# A helical minibinder against a Sphingomonadaceae thioesterase

The starting design is a 94-residue minibinder that rests its second and third helices against a thioesterase from Sphingomonadaceae. All structures and changes in binding described here come from computation, not experiment.

Target sequence, possibly one domain of the protein: MGLKDDPARLLRDRYPMRFTTRILYSDMDAFRHLNNGATGRYLEEGRADLNMTVFGEDCMIDPPGGLQLLFATVTIDFIKQAHYPGTVEIATGLTRIGGSSYIIAQAAFQHDVCFALGEAVMVKAIDGRPKALTDDEKARMEGLSIG

Starting design: SKAELKRRLERLVNRAKDEALREAGGDEELKERRARAAALLAHAAQRSLNKPPSRERIKKILREFLEKVLGEGHPKAEEFLEEIVDLVYEIKKQ

The predicted pose of the binder on its target:
Amino acid sequence: MGLKDDPARLLRDRYPMRFTTRILYSDMDAFRHLNNGATGRYLEEGRADLNMTVFGEDCMIDPPGGLQLLFATVTIDFIKQAHYPGTVEIATGLTRIGGSSYIIAQAAFQHDVCFALGEAVMVKAIDGRPKALTDDEKARMEGLSIG
Amino acid sequence: SKAELKRRLERLVNRAKDEALREAGGDEELKERRARAAALLAHAAQRSLNKPPSRERIKKILREFLEKVLGEGHPKAEEFLEEIVDLVYEIKKQ
């Protein structure tokens, strides 16, 4: 069983951050459902929002001081189909804050129905080596933990 | 009651939000950023009710978001912060 075995992950109100997008016609697969790749791209946008909130806007484009935010793993559980036309809301927050790692939890909704769950294990690194999260970074992360 | 204190906390966060939005005037992009920061502040405050770190840690967490709501150096920032933190602790005592 997957991420949906924790029923709290399905609750939109548990997540602090939201990203909403319109589904594009080109995001559909040959079976007229939202493409799994498109879901992954939507989830990625939500992770970028969280990372910019914690590490600053430049962390994604021009990271200072050799900062790198590295994926260790990414898991997506596809629960239901989403359909065009319509919008998708990506809910994003944190479930764990480690020494140099953190875990981003996400849920994707259409019309208040959760159709996918995501989880990403991230590692903060400087010049390719893991680096401890600062106290300020941890405080921002604690404020973004799923509730 | 605990429910009454939670409503007071929500109103206090909304007061900070309303002041910040009023001060943003016609700058719609700044208004959106401050409204988003206020939502994150509200979430962080409610989260603090359930997993209590020390008072000093709660202040540090909430300060991070309150400054984004009100802007850097706002003259009432510390007053809002202390009131919010006091309410969080009063609610926990219920």

On binder helix 2, L40 lies against target P16 and L144, while H43 and R47 hydrogen bond to the target backbone at S145 and I146. Binder helix 3 follows the target helix spanning D135 to L144. Its R57, K60 and E64 form salt bridges there, and its I61 and F65 add packing.

1. The L40Q mutant is predicted to bind more weakly than the start, which remains the working design. Leucine covers target P16 and L144, and a polar amide probably suits these nonpolar side chains less well. The mutant cannot be placed reliably on the target.

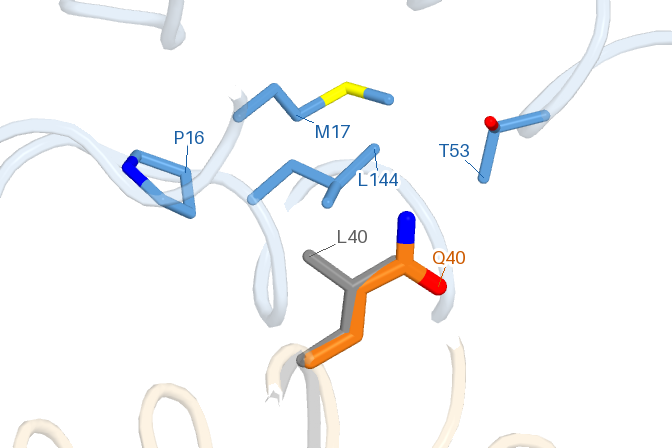
L40Q overlaid on the earlier pose, with the old side chain in gray, the new one in orange and target P16, M17, T53 and L144 in blue. The close-ups each come from a single predicted structure, whose polar contacts are dashed; some don't hold up in repeat predictions, and the text doesn't count them.

2. E64R also weakens predicted binding. The helix 3 glutamate sits close to the like charge of target D136 but forms a salt bridge with target R140. Arginine's position is uncertain, though it may turn that attraction into repulsion.

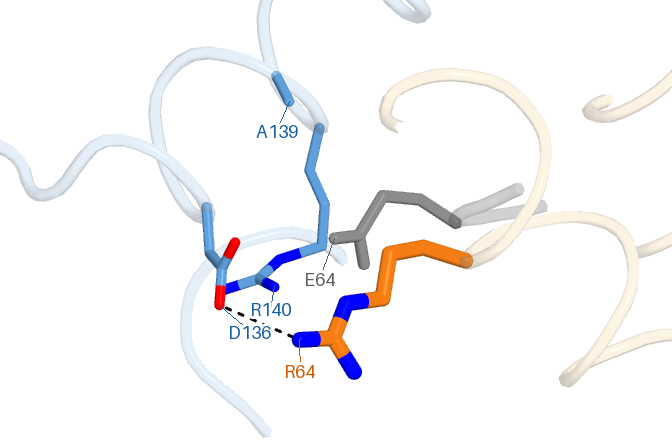
E64R beside target D136, A139 and R140.

3. With K68L, the binder is predicted to bind much more tightly, and this mutant becomes the working design. The helix 3 lysine has no lasting target contact, and leucine only grazes target T53. So light a touch does not explain so large a gain.

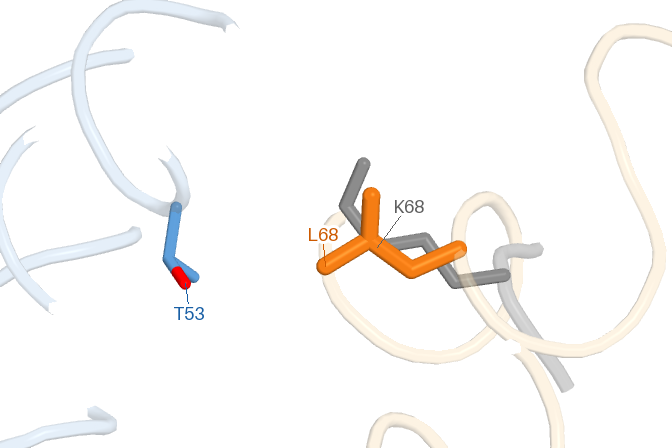
K68L beside target T53.

4. F65E is predicted to bind much more weakly than the working design. The ring on helix 3 lies over target R140, G143 and L144, whereas the mutant has no dependable placement. Glutamate likely gives up that packing and brings a charge onto a largely nonpolar patch.

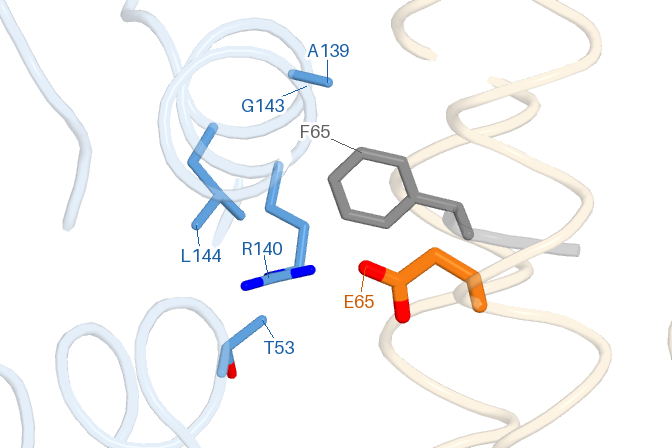
F65E with target R140, G143 and L144.

5. For R57E, the prediction is much weaker binding. This helix 3 arginine pairs with target D135 and E142 and leans on A139. No trustworthy bound arrangement emerges for glutamate, which both acids would presumably repel.

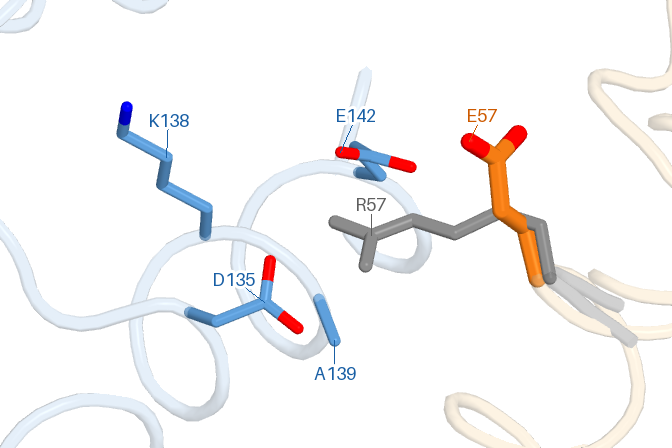
R57E overlaid on the earlier pose, near target D135, A139 and E142.

6. R47E sharply weakens predicted binding. In the working design, this helix 2 arginine hydrogen bonds to the backbone of target E142 and rests against S145. The mutant's contacts are unresolved, but a glutamate side chain cannot donate a hydrogen bond to a backbone carbonyl, which may contribute.

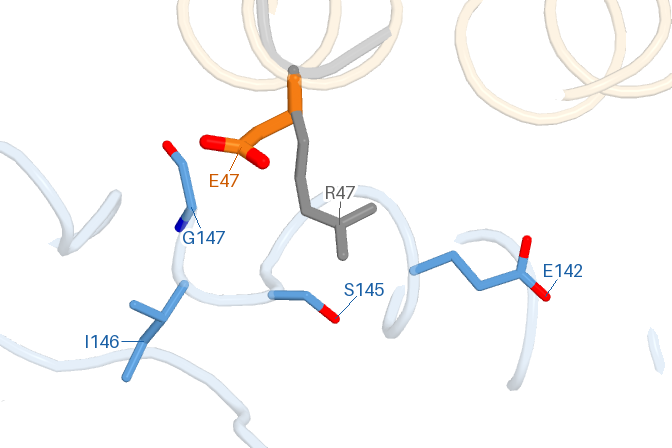
R47E overlaid on the earlier pose, near target E142, S145 and I146.

7. A mutant combining H43D, R57V, K60Y and E64Y is predicted to bind far more weakly. The original histidine contacts target P16 and the S145 backbone, while the other three residues form salt bridges across target D135, D136, R140 and E142. Losing these links together is a plausible cause, but the new contacts are unclear and no single mutation can be blamed.

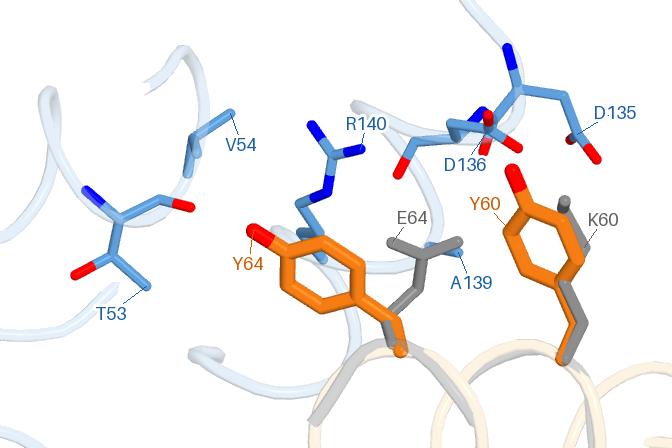
E64Y and K60Y overlaid on the earlier pose, near target T53, D135, D136 and R140.

8. Together, R22K, R57E, I61R and E64R give much weaker predicted binding. Binder R22, on helix 1, has no persistent target contact, while I61 sits against target A139 and E142. The mutant has no convincing placement. R57E and E64R are each unfavorable alone, so they may account for the loss without any effect from the other two.

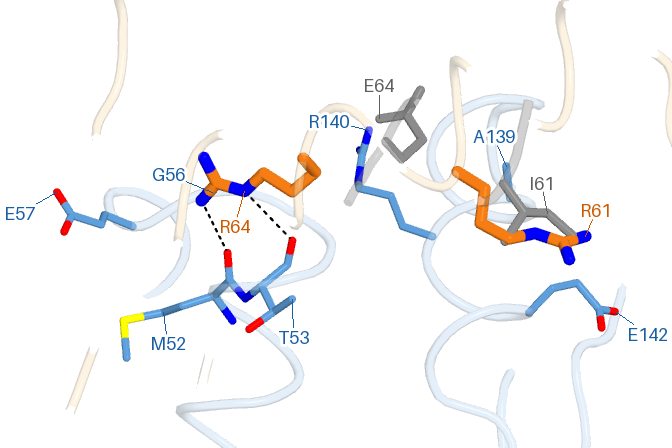
E64R and I61R with target T53, A139, R140 and E142.

9. E64F is predicted to bind much more tightly and joins K68L in the working design. Phenylalanine gives up the salt bridge to target R140 but still lies against that residue, and it also reaches target T53. The added packing and the removal of a negative charge near target D136 probably outweigh the lost ion pair. Elsewhere, binder R47 gains a hydrogen bond to the target I146 backbone, K60 settles against target D136, and F65 loses touch with target R140.

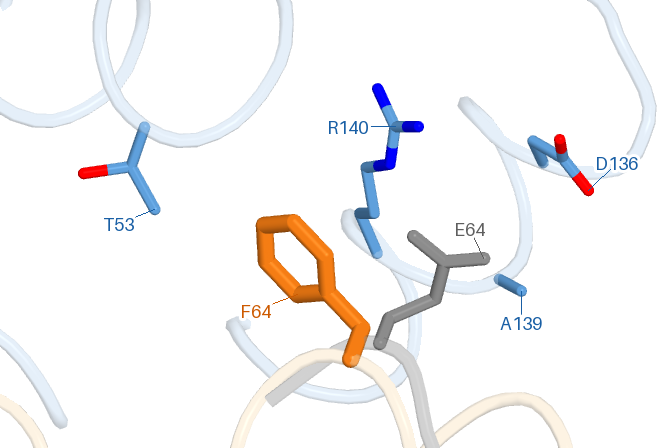
E64F with target T53, D136 and R140.

10. The F65H mutant is predicted to bind more weakly. Phenylalanine covers target G143 and L144, while histidine keeps only L144. Glycine has no side chain, so the larger, less polar ring may be better at filling the space above it.

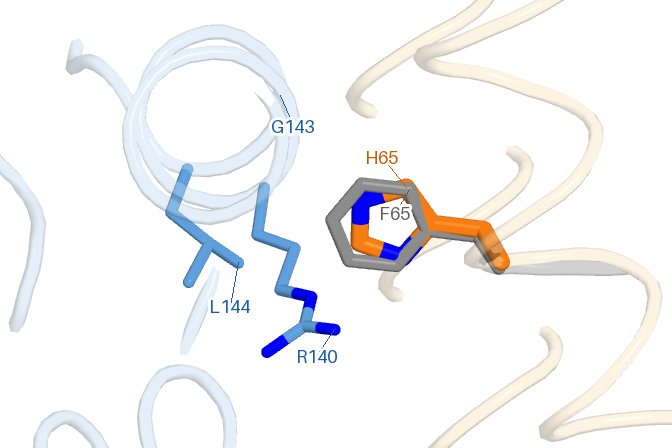
F65H with target R140, G143 and L144.

11. Combining L40K, R47Y, N50S and F64M makes predicted binding far weaker. Binder N50 has no stable partner, but L40 touches target P16 and L144, R47 bonds to the target backbone at S145 and I146, and F64 meets target T53 and R140. With three interface residues replaced and no reliable model of the complex, their effects cannot be separated.

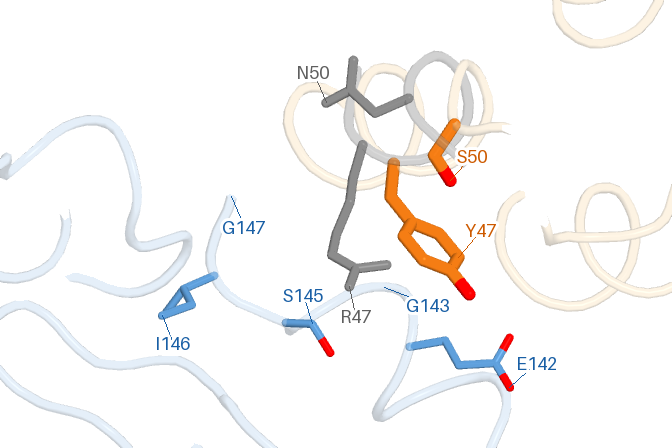
R47Y and N50S overlaid on the earlier pose, near target E142, S145, I146 and G147.

12. The mutant carrying N50E, P52D, P53F and Y89E is predicted to bind more tightly, and all four mutations enter the working design. None of the old residues holds a target contact, and among the new ones only F53, in a binder loop, does so, lying against target E142. Meanwhile, binder L40 and K60 lose packing on target L144 and D135 respectively, and R47 loses its bond to target I146. The new ring may help, but it is never introduced alone.

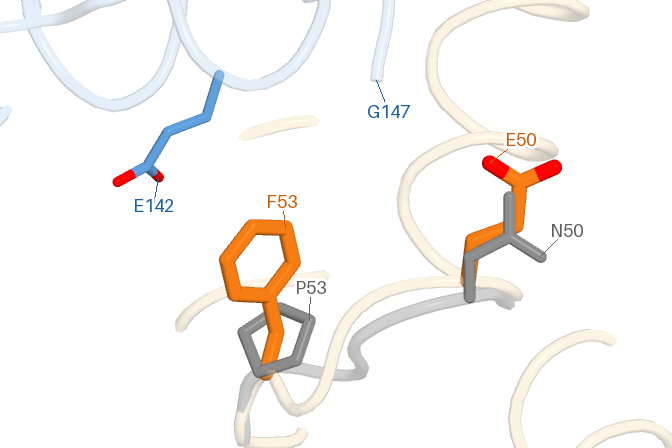
P53F and N50E with target E142 and G147.

13. R57E, made in this newer background, is again predicted to bind much more weakly. The arginine still bridges target D135 and E142, and the mutant again lacks a credible placement. The intervening mutations apparently cannot offset a charge reversal here.

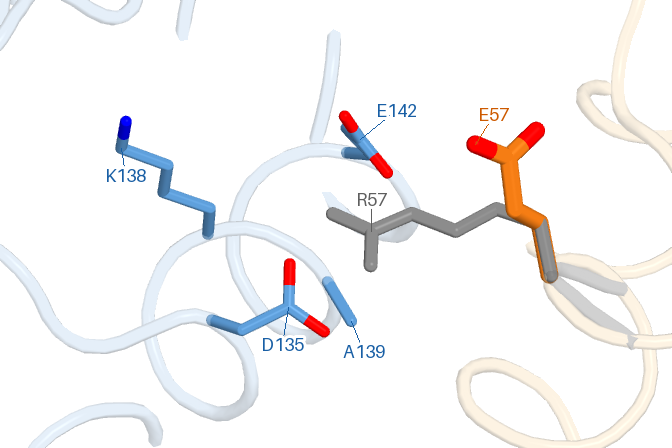
R57E overlaid on the earlier pose, near target D135, K138, A139 and E142.

14. With H43M, predicted binding is weaker. Methionine preserves the contact from helix 2 to target P16 but loses histidine's hydrogen bond to the target S145 backbone. Binder R47 gains backbone bonds to target R14 and I146, yet these seem not to compensate.

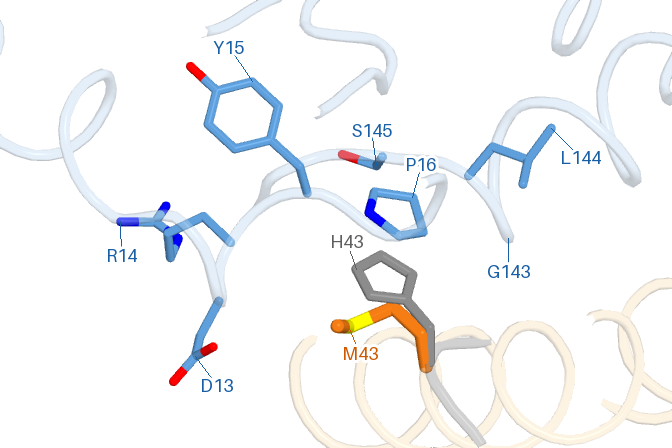
H43M with target R14, P16 and S145.

15. A44H is predicted to bind far more weakly. This helix 2 alanine fits against target G143, where the two helices approach closely. Histidine is probably too bulky for the gap, although the mutant's modelled position is too uncertain to confirm a clash.

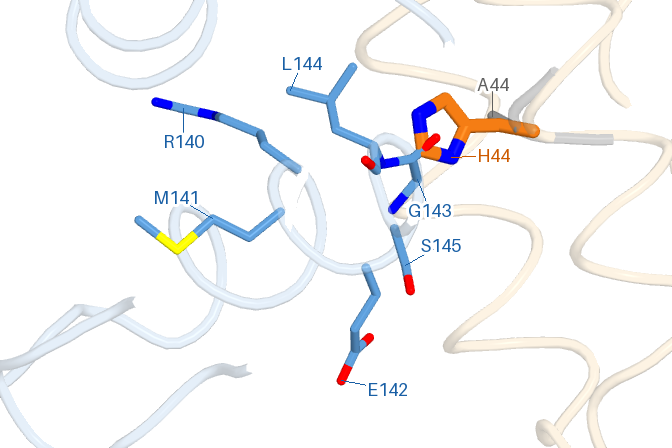
A44H overlaid on the earlier pose, near target E142, G143 and L144.

16. L40R, R47K, F53S and R57E together lead to much weaker predicted binding. Binder R40 leaves target P16, keeps M17, and gains a salt bridge to target D49 and a hydrogen bond to target T53. Binder K47 loses the bond to target S145 while staying near the like charge of target R14. Binder S53 and E57 hold no target contacts, and K60 loses its bridge to target D135, though K51 gains one to target E142. R57E alone could explain the drop, so the other effects remain unknown.

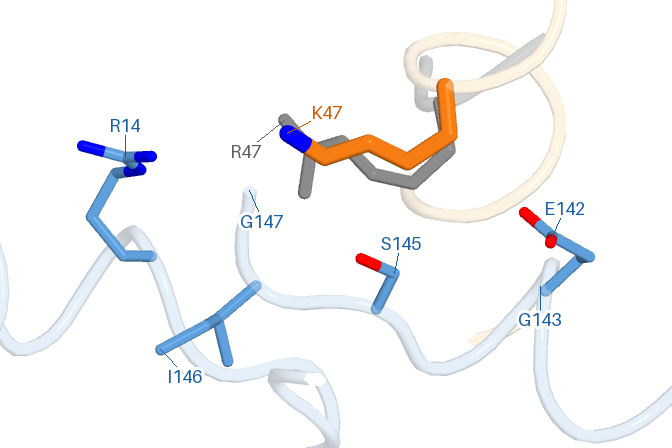
R47K with target R14, E142 and S145.

The best design overall is mutant 12, which carries N50E, P52D, P53F, E64F, K68L and Y89E. It is predicted to bind much more tightly than the start, and its interface is modelled with confidence.

Final design: SKAELKRRLERLVNRAKDEALREAGGDEELKERRARAAALLAHAAQRSLEKDFSRERIKKILRFFLELVLGEGHPKAEEFLEEIVDLVEEIKKQ

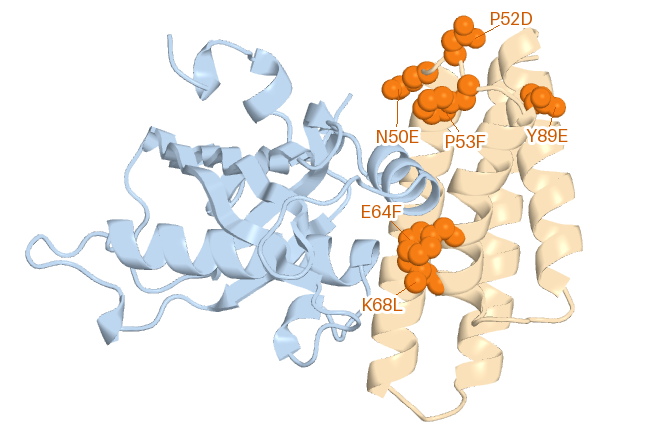
The final complex, with the target in pale blue, the binder in pale orange and side chains that differ from the start as orange spheres.

On binder helix 2, the predictions favor a nonpolar L40 against target P16 and M17, a small A44 opposite target G143, and H43 and R47 to hydrogen bond with the target backbone around S145. On helix 3, they favor a positive R57 between target D135 and E142, with phenylalanines at 64 and 65 covering target T53, R140, G143 and L144. Leucine is strongly preferred to lysine at binder position 68, for reasons the contacts leave open. Binder K60, I61 and F53 also meet the target, although their separate contributions are untested.

The predictions argue against acids at binder positions 47 and 57, arginine at 64, polar replacements at 40 and 65, a bulky residue at 44, and giving up the hydrogen bond at 43.